User: Which surface of the Pseudomonas CdiI immunity protein domain-containing protein does this 90-residue minibinder cover?

Target: MNPPLTELQQFFGGYFNQDWLEDHPTADNVIGSFLADSDENTIIIVKTEILELIASYTNESDLQKNLLNEQYCYYYYPIEWSSGLLWLHHIINIFDDHLLNARGKH

Starting binder: PIKYKYTKEEIEEMFEERLERALEENLDEDEFNKELKSIRYDILYKVLEDTVKIAEEPVTEEEKKQIQLYADVVYAKIIRRYRKLYKELR

Backbone model:
């Protein structure tokens, strides 16, 4: 039995798939869709894996290859973001806002 | 180039059949989440196995991941609907 896709691969490849613009007008809408579809534990796992990605790369070229090739992300972030690290931190900020709102709306 | 055994529409029908049954079973939230994971992986592996069977050449490990991702994209599109329905029924 082949190993399953990681949660990170499912986030980038599943939600930012080849046809993502057919379902969503913007990359932030894709991120929002993932958050609406996911339980808190899954969101925390993906956040942790994104933070590990950020910690693992010191140059843009290697990070870009990882995101586009190994994580199967079809969103070509360089058209909107000057670096993958900036985009990844943006994703983290969106995740954190979501998680805070879930806890603060008692 | 991968020749897929199933169209995305056929895969969607597989998911819908299983997800409709899961809604009917009066599962609590933890049981429902476990059932969702089971459905997801059962269908991903079915699509992988059946696609590998029709391949004319040996399927690489990277191609196997692409086949699984092809099916998982369908899951990502429809799961929001069924989580919403679950909450409305409960």
């Amino acid at each position: 039995m082949n190993p399953p896709l990681t949660e990170l691969q499912q986030f980038f490849g599943g939600y930012f798939n080849q046809d993502w613009l057919e379902d969503h007008p913007t990359a932030d809408n894709v991120i929002g869709s993932f958050l609406a579809d996911s339980d808190e534990n899954t969101i925390i796992i993906v956040k942790t894996e994104i933070l590990e990605l950020i910690a693992s790369y010191t140059n843009e070229s290697d990070l870009q290859k990882n995101l586009l090739n190994e994580q199967y992300c079809y969103y070509y972030y360089p058209i909107e973001w000057s670096s993958g690290l900036l985009w990844l931190h943006h994703i983290i900020n969106i995740f954190d806002d979501h998680l805070l709102n879930a806890r603060g709306k008692h | 180039p991968i020749k897929y055994k199933y169209t995305k529409e056929e895969i969607e029908e597989m998911f819908e059949e299983r997800l409709e049954r899961a809604l009917e079973e009066n599962l609590d939230e933890d049981e429902f989440n476990k059932e969702l994971k089971s459905i997801r992986y059962d269908i991903l592996y079915k699509v992988l196995e059946d696609t590998v069977k029709i391949a004319e050449e040996p399927v690489t490990e990277e191609e196997k991941k692409q086949i699984q991702l092809y099916a998982d994209v369908v899951y990502a599109k429809i799961i929001r609907r069924y989580r919403k329905l679950y909450k409305e029924l409960r």

Model: The modelled site takes in the target's N-terminal loop, Met1 to Leu5, and a helical stretch bearing Glu7, Gln9, Gln10, Gly13, Gly14 and Tyr15. It extends to helical Asp23, Ser33, Ala36 and Asp37, and to loop residues Asn17, Asp39 and Tyr72. Every structure and every effect on binding here comes from computation, not experiment.

User: The first step is Q68M+L85R, both in binder helix 3. What happens to binding?

Model: The starting design has no reliable pose, so the old contacts are unknown. Predicted binding goes down. The variant cannot be placed either, leaving no structural explanation. The start remains the incumbent, the best design so far, on which each new swap is made.

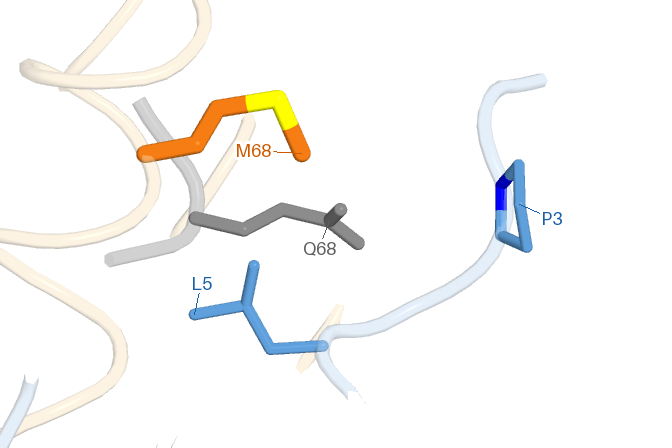
Q68M near target Pro3 and Leu5, with the old side chain gray, the new one orange and target residues blue. Dashes in these pictures mark polar contacts in a single prediction; the text counts only contacts that most of the models share.

User: True or false: L48Q, in helix 2, weakens binding.

Model: Binder Leu48 has no known partners. True, binding is predicted to weaken. The pose stays uncertain, so contacts cannot say why.

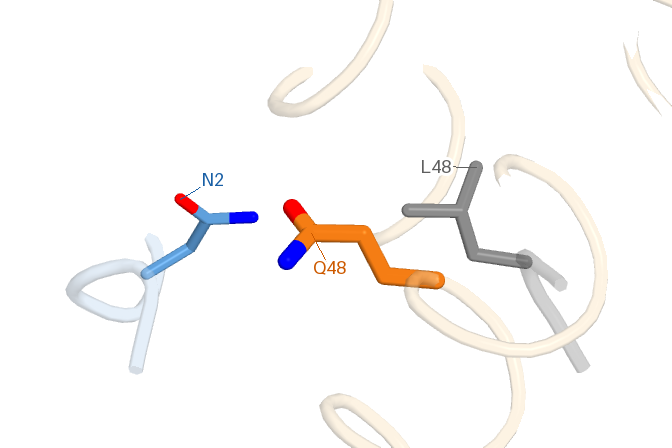
L48Q with target Asn2.

User: Would A76S, in helix 3, bind better or worse than the incumbent?

Model: Binder Ala76's contacts are likewise unknown. Worse, by prediction. Adding a hydroxyl yields no dependable pose, and the swap is dropped.

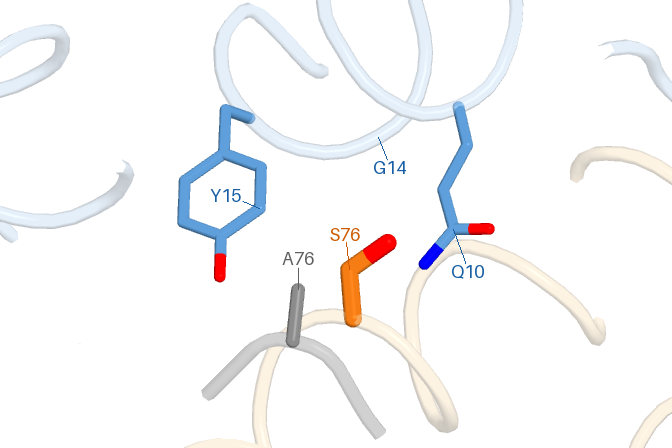
A76S with target Gln10, Gly14 and Tyr15.

User: Is A76V, at that same alanine, likely to gain or lose affinity?

Model: It is predicted to gain. A credible pose appears, with binder Val76 against target Gly14 and Tyr15. Glycine leaves a helix surface exposed, which valine probably covers better than small alanine or polar serine. A76V is carried forward.

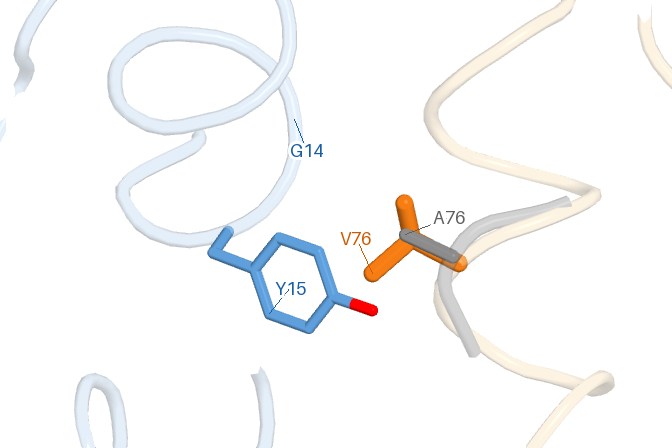
A76V with target Gly14 and Tyr15.

User: What happens to binding with Y41W+R83Q?

Model: Binder Tyr41, in helix 2, touches target Pro3 and hydrogen-bonds to Glu7. Binder Arg83, in helix 3, lies against target Asp37 and bonds to its backbone. Predicted binding falls sharply, and the pose becomes unreliable. Either swap, or both, could be responsible.

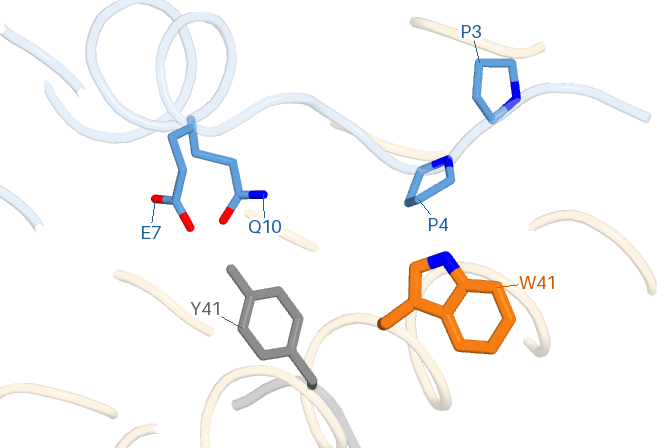
Y41W with target Pro3, Pro4, Glu7 and Gln10.

User: True or false: K37N+E62P makes a weaker binder.

Model: Binder Lys37, in helix 2, forms a salt bridge with target Asp39 and a hydrogen bond with Thr42. Binder Glu62, in helix 3, touches and hydrogen-bonds to target Tyr72. True, modelled binding weakens, with no trustworthy pose. Proline may disturb the helix and asparagine removes a charge, but their effects cannot be separated.

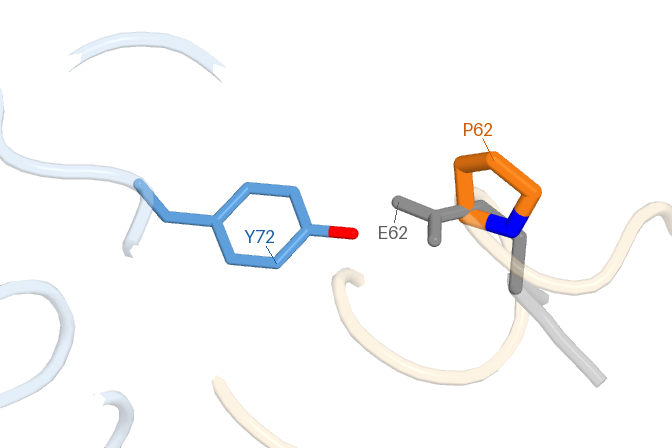
E62P with target Tyr72.

User: Would D72L bind better or worse than the incumbent?

Model: Binder Asp72, in helix 3, only grazes target Gln10. The variant is predicted to bind far better. Leucine settles against target Gln10 and Gly14, probably replacing a charge that is costly to bury with nonpolar surface, one turn from binder Val76.

Elsewhere, binder Asn33 meets target Asp39, binder Arg40 forms a salt bridge with target Glu7, and binder Tyr41 reaches target Pro4, while binder Lys37 loses its salt bridge. D72L joins A76V in the incumbent.

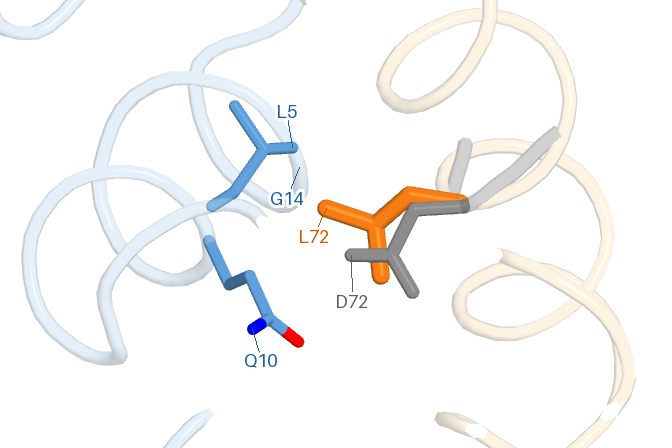
D72L with target Leu5, Gln10 and Gly14.

User: Assess whether I79S is likely to gain or lose affinity.

Model: Binder Ile79, in helix 3, rests against target Asp37. A loss is expected. Serine keeps no steady contact, binder Asn33 leaves target Asp39, and binder Arg80 loses its hydrogen bonds to target Ser33. Isoleucine's bulk may keep this end of the interface seated.

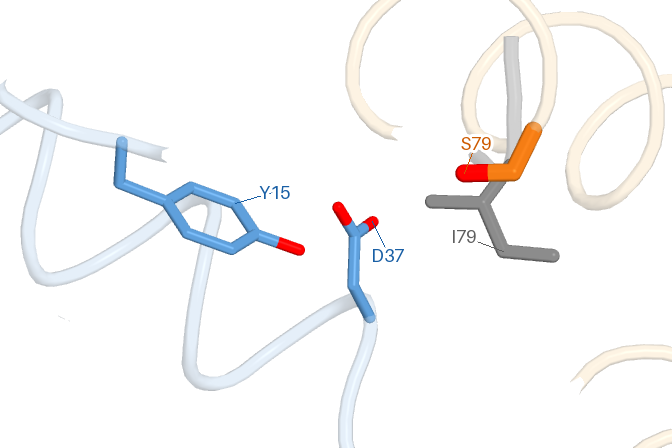
I79S with target Tyr15 and Asp37.

User: What does Y41D+Q68L do to binding?

Model: Binder Tyr41 now touches target Pro4 and hydrogen-bonds to Glu7 and Gln10. Binder Gln68 lies against target Pro4 and Leu5, bonding to the latter's backbone. Computed binding goes down. The aspartate touches target Pro3 and Pro4, and the leucine Pro4 and Leu5, but neither makes those hydrogen bonds. That loss may matter, though neither swap is isolated.

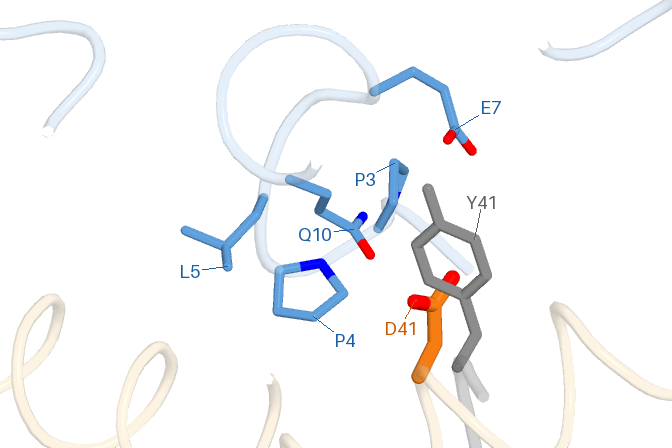
Y41D with target Pro3, Pro4, Leu5, Glu7 and Gln10.

User: True or false: L69M weakens binding.

Model: Binder Leu69, in helix 3, nestles among target Leu5, Gly13 and Tyr72. False; predicted binding barely shifts. Methionine keeps those partners and adds target Gln9, suggesting that a similarly sized nonpolar side chain does the same job. The incumbent keeps leucine.

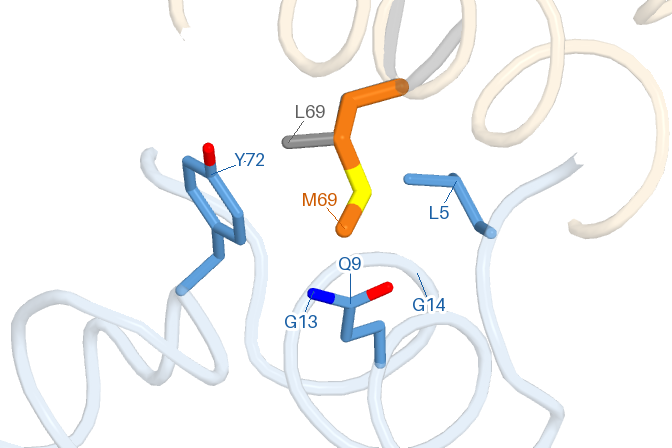
L69M with target Leu5, Gln9, Gly13, Gly14 and Tyr72.

User: Would Y45I bind better or worse?

Model: Binder Tyr45, in helix 2, leans on target Met1 and Pro4. Neither; the prediction is about the same. Isoleucine just brushes target Asn2. Binder Tyr41 loses its hydrogen bonds, while binder Lys37 regains target Asp39 and Thr42, so losses and gains may cancel. The swap is not kept.

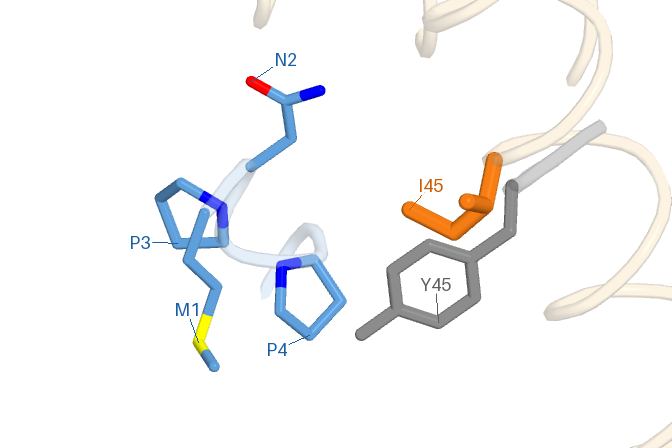
Y45I with target Met1, Asn2, Pro3 and Pro4.

User: Is L69T likely to gain or lose affinity?

Model: This replaces the leucine among target Leu5, Gly13 and Tyr72. A large loss is predicted. Threonine reaches only Gly13, probably being too short and polar to fill the space. Binder Glu62 also stops resting against target Tyr72 and sits near the like-charged target Glu70.

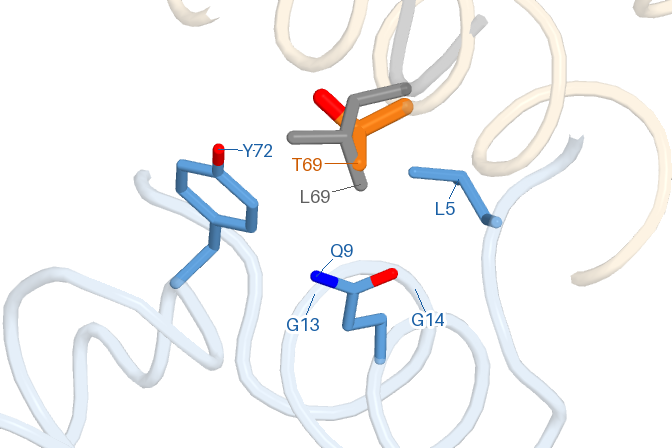
L69T with target Leu5, Gln9, Gly13, Gly14 and Tyr72.

User: What happens to binding with E61F?

Model: Binder Glu61, in helix 3, hydrogen-bonds to target Asn2. Binding is expected to go down. Phenylalanine finds no lasting partner, and binder Arg40 and Arg80 lose hydrogen bonds to target Gln10 and Ser33, respectively. There seems to be no pocket here for a large ring.

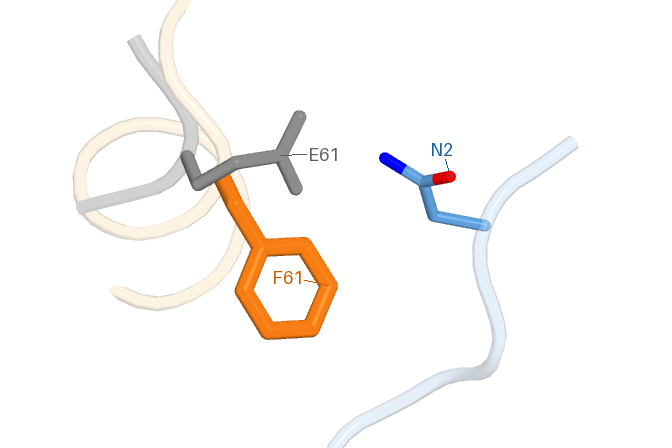
E61F with target Asn2.

User: True or false: R83K makes a weaker binder.

Model: Binder Arg83 touches target Asp37 and bonds to its backbone. True, it is weaker in the model. Lysine keeps those contacts and adds a bond to the backbone of target Ala36, so local contacts do not explain the drop. Binder Arg80 loses its bond to the backbone of target Ser33, which may contribute.

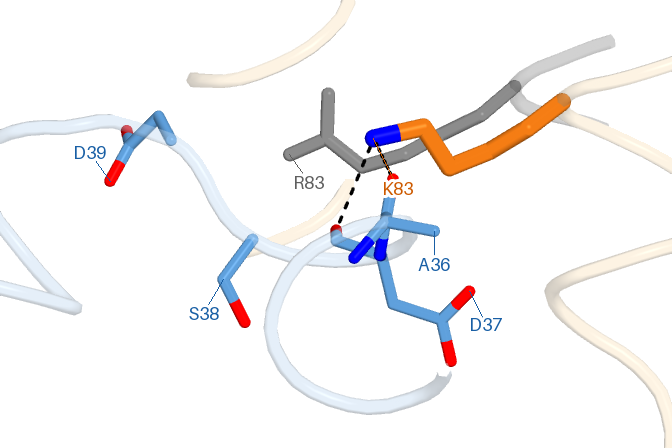
R83K with target Ala36, Asp37, Ser38 and Asp39.

User: Would L69S bind better or worse than the incumbent?

Model: Again, the original leucine spans target Leu5, Gly13 and Tyr72. The prediction is far worse, and the binder can no longer be placed with confidence. Taken with methionine and threonine, this suggests that the position needs nonpolar bulk.

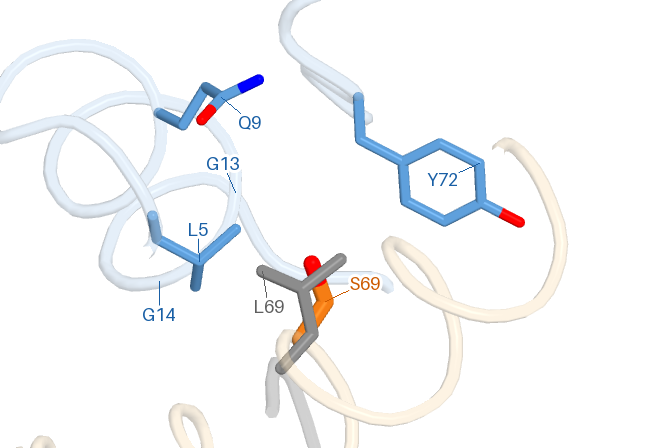
L69S with target Leu5, Gln9, Gly13, Gly14 and Tyr72.

User: Assess whether R40N gains or loses affinity.

Model: Binder Arg40, in helix 2, pairs with the charge of target Glu7 and hydrogen-bonds to Gln10. Likely neither; computed affinity holds. Asparagine keeps the Gln10 bond, but the salt bridge and binder Tyr41's hydrogen bonds go. They may be dispensable, or offset by binder Lys37 engaging target Thr42. The incumbent stands.

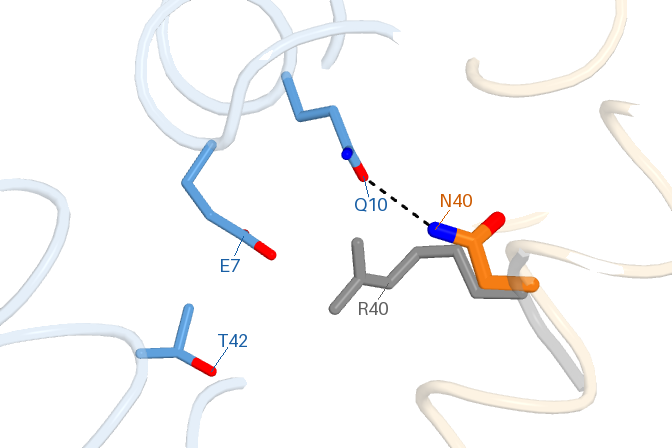
R40N with target Glu7, Gln10 and Thr42.

User: What happens to binding with K64I?

Model: Binder Lys64, in helix 3, lies against target Asn2. Predicted binding goes down. Isoleucine touches target Pro4 instead, binder Arg40 loses its bonds to target Glu7 and Gln10, and binder Asn33 leaves target Asp39. The branched side chain may shift how the binder sits.

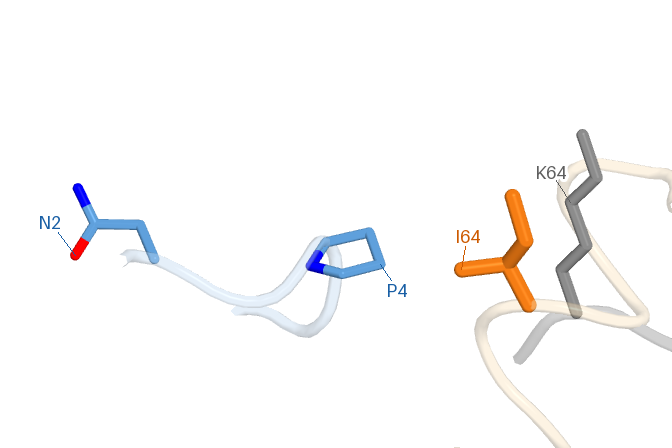
K64I with target Asn2 and Pro4.

User: True or false: E61D+R83L weakens binding.

Model: Binder Glu61 bonds to target Asn2, and binder Arg83 touches target Asp37 and bonds to its backbone. False, binding is predicted to strengthen. The aspartate rests on target Pro3 and the leucine on target Asp37, without either hydrogen bond. Binder Leu48 gains target Asn2, while binder Tyr45 and Glu49 leave target Met1. Shorter side chains may fit more snugly, but this step cannot credit either alone. Both swaps enter the incumbent.

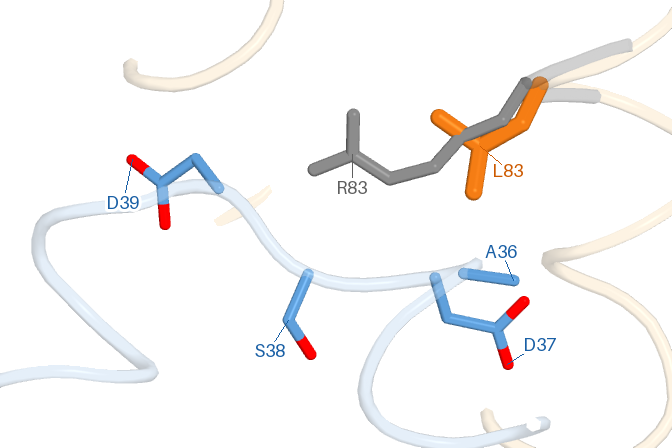
R83L with target Ala36, Asp37, Ser38 and Asp39.

User: Would E62D bind better or worse than that incumbent?

Model: Binder Glu62 touches and hydrogen-bonds to target Tyr72. Neither; modelled binding is about the same. Aspartate makes both contacts, so the shorter acid apparently reaches well enough. Glutamate stays.

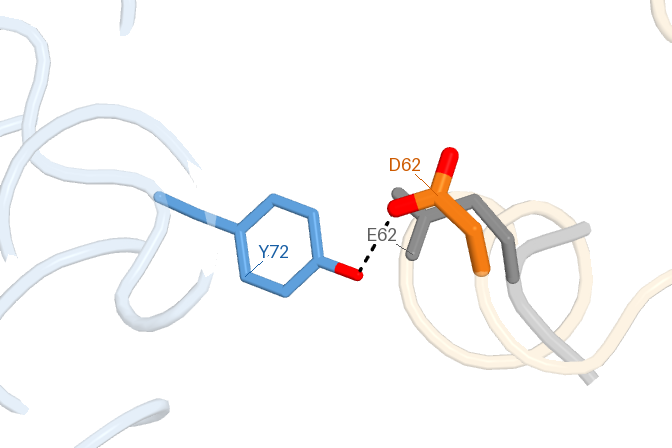
E62D with target Tyr72.

User: Which design comes out best overall?

Model: The one carrying E61D+D72L+A76V+R83L. It is predicted to bind far better than the start, with a confidently modelled interface.

Final binder: PIKYKYTKEEIEEMFEERLERALEENLDEDEFNKELKSIRYDILYKVLEDTVKIAEEPVTDEEKKQIQLYALVVYVKIIRRYLKLYKELR

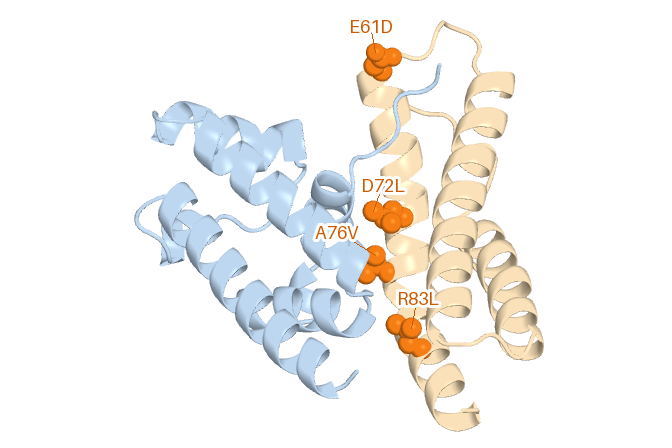
The whole final complex, with the target pale blue, the binder pale orange and side chains that differ from the start as orange spheres.

User: What does this target want from a binder?

Model: The predictions favor a nonpolar stripe along binder helix 3. It has leucine or methionine at 69 against target Leu5, Gly13 and Tyr72, leucine at 72 over target Gln10 and Gly14, valine at 76 over target Gly14 and Tyr15, and isoleucine at 79 against target Asp37. Leucine at binder position 83 and aspartate at 61 are favored as a pair.

Polar contacts flank the stripe. Either acid at binder position 62 bonds to target Tyr72, binder Gln68 bonds to the backbone of the target's N-terminal loop, and binder Lys77 and Arg80, neither of them varied, form salt bridges with target Asp23 and Asp37, respectively. Binder helix 2 tolerates asparagine at 40 or isoleucine at 45.

The predictions disfavor small polar side chains in the stripe, above all at binder position 69, along with aspartate at 72, phenylalanine at 61, isoleucine at 64 and lysine at 83.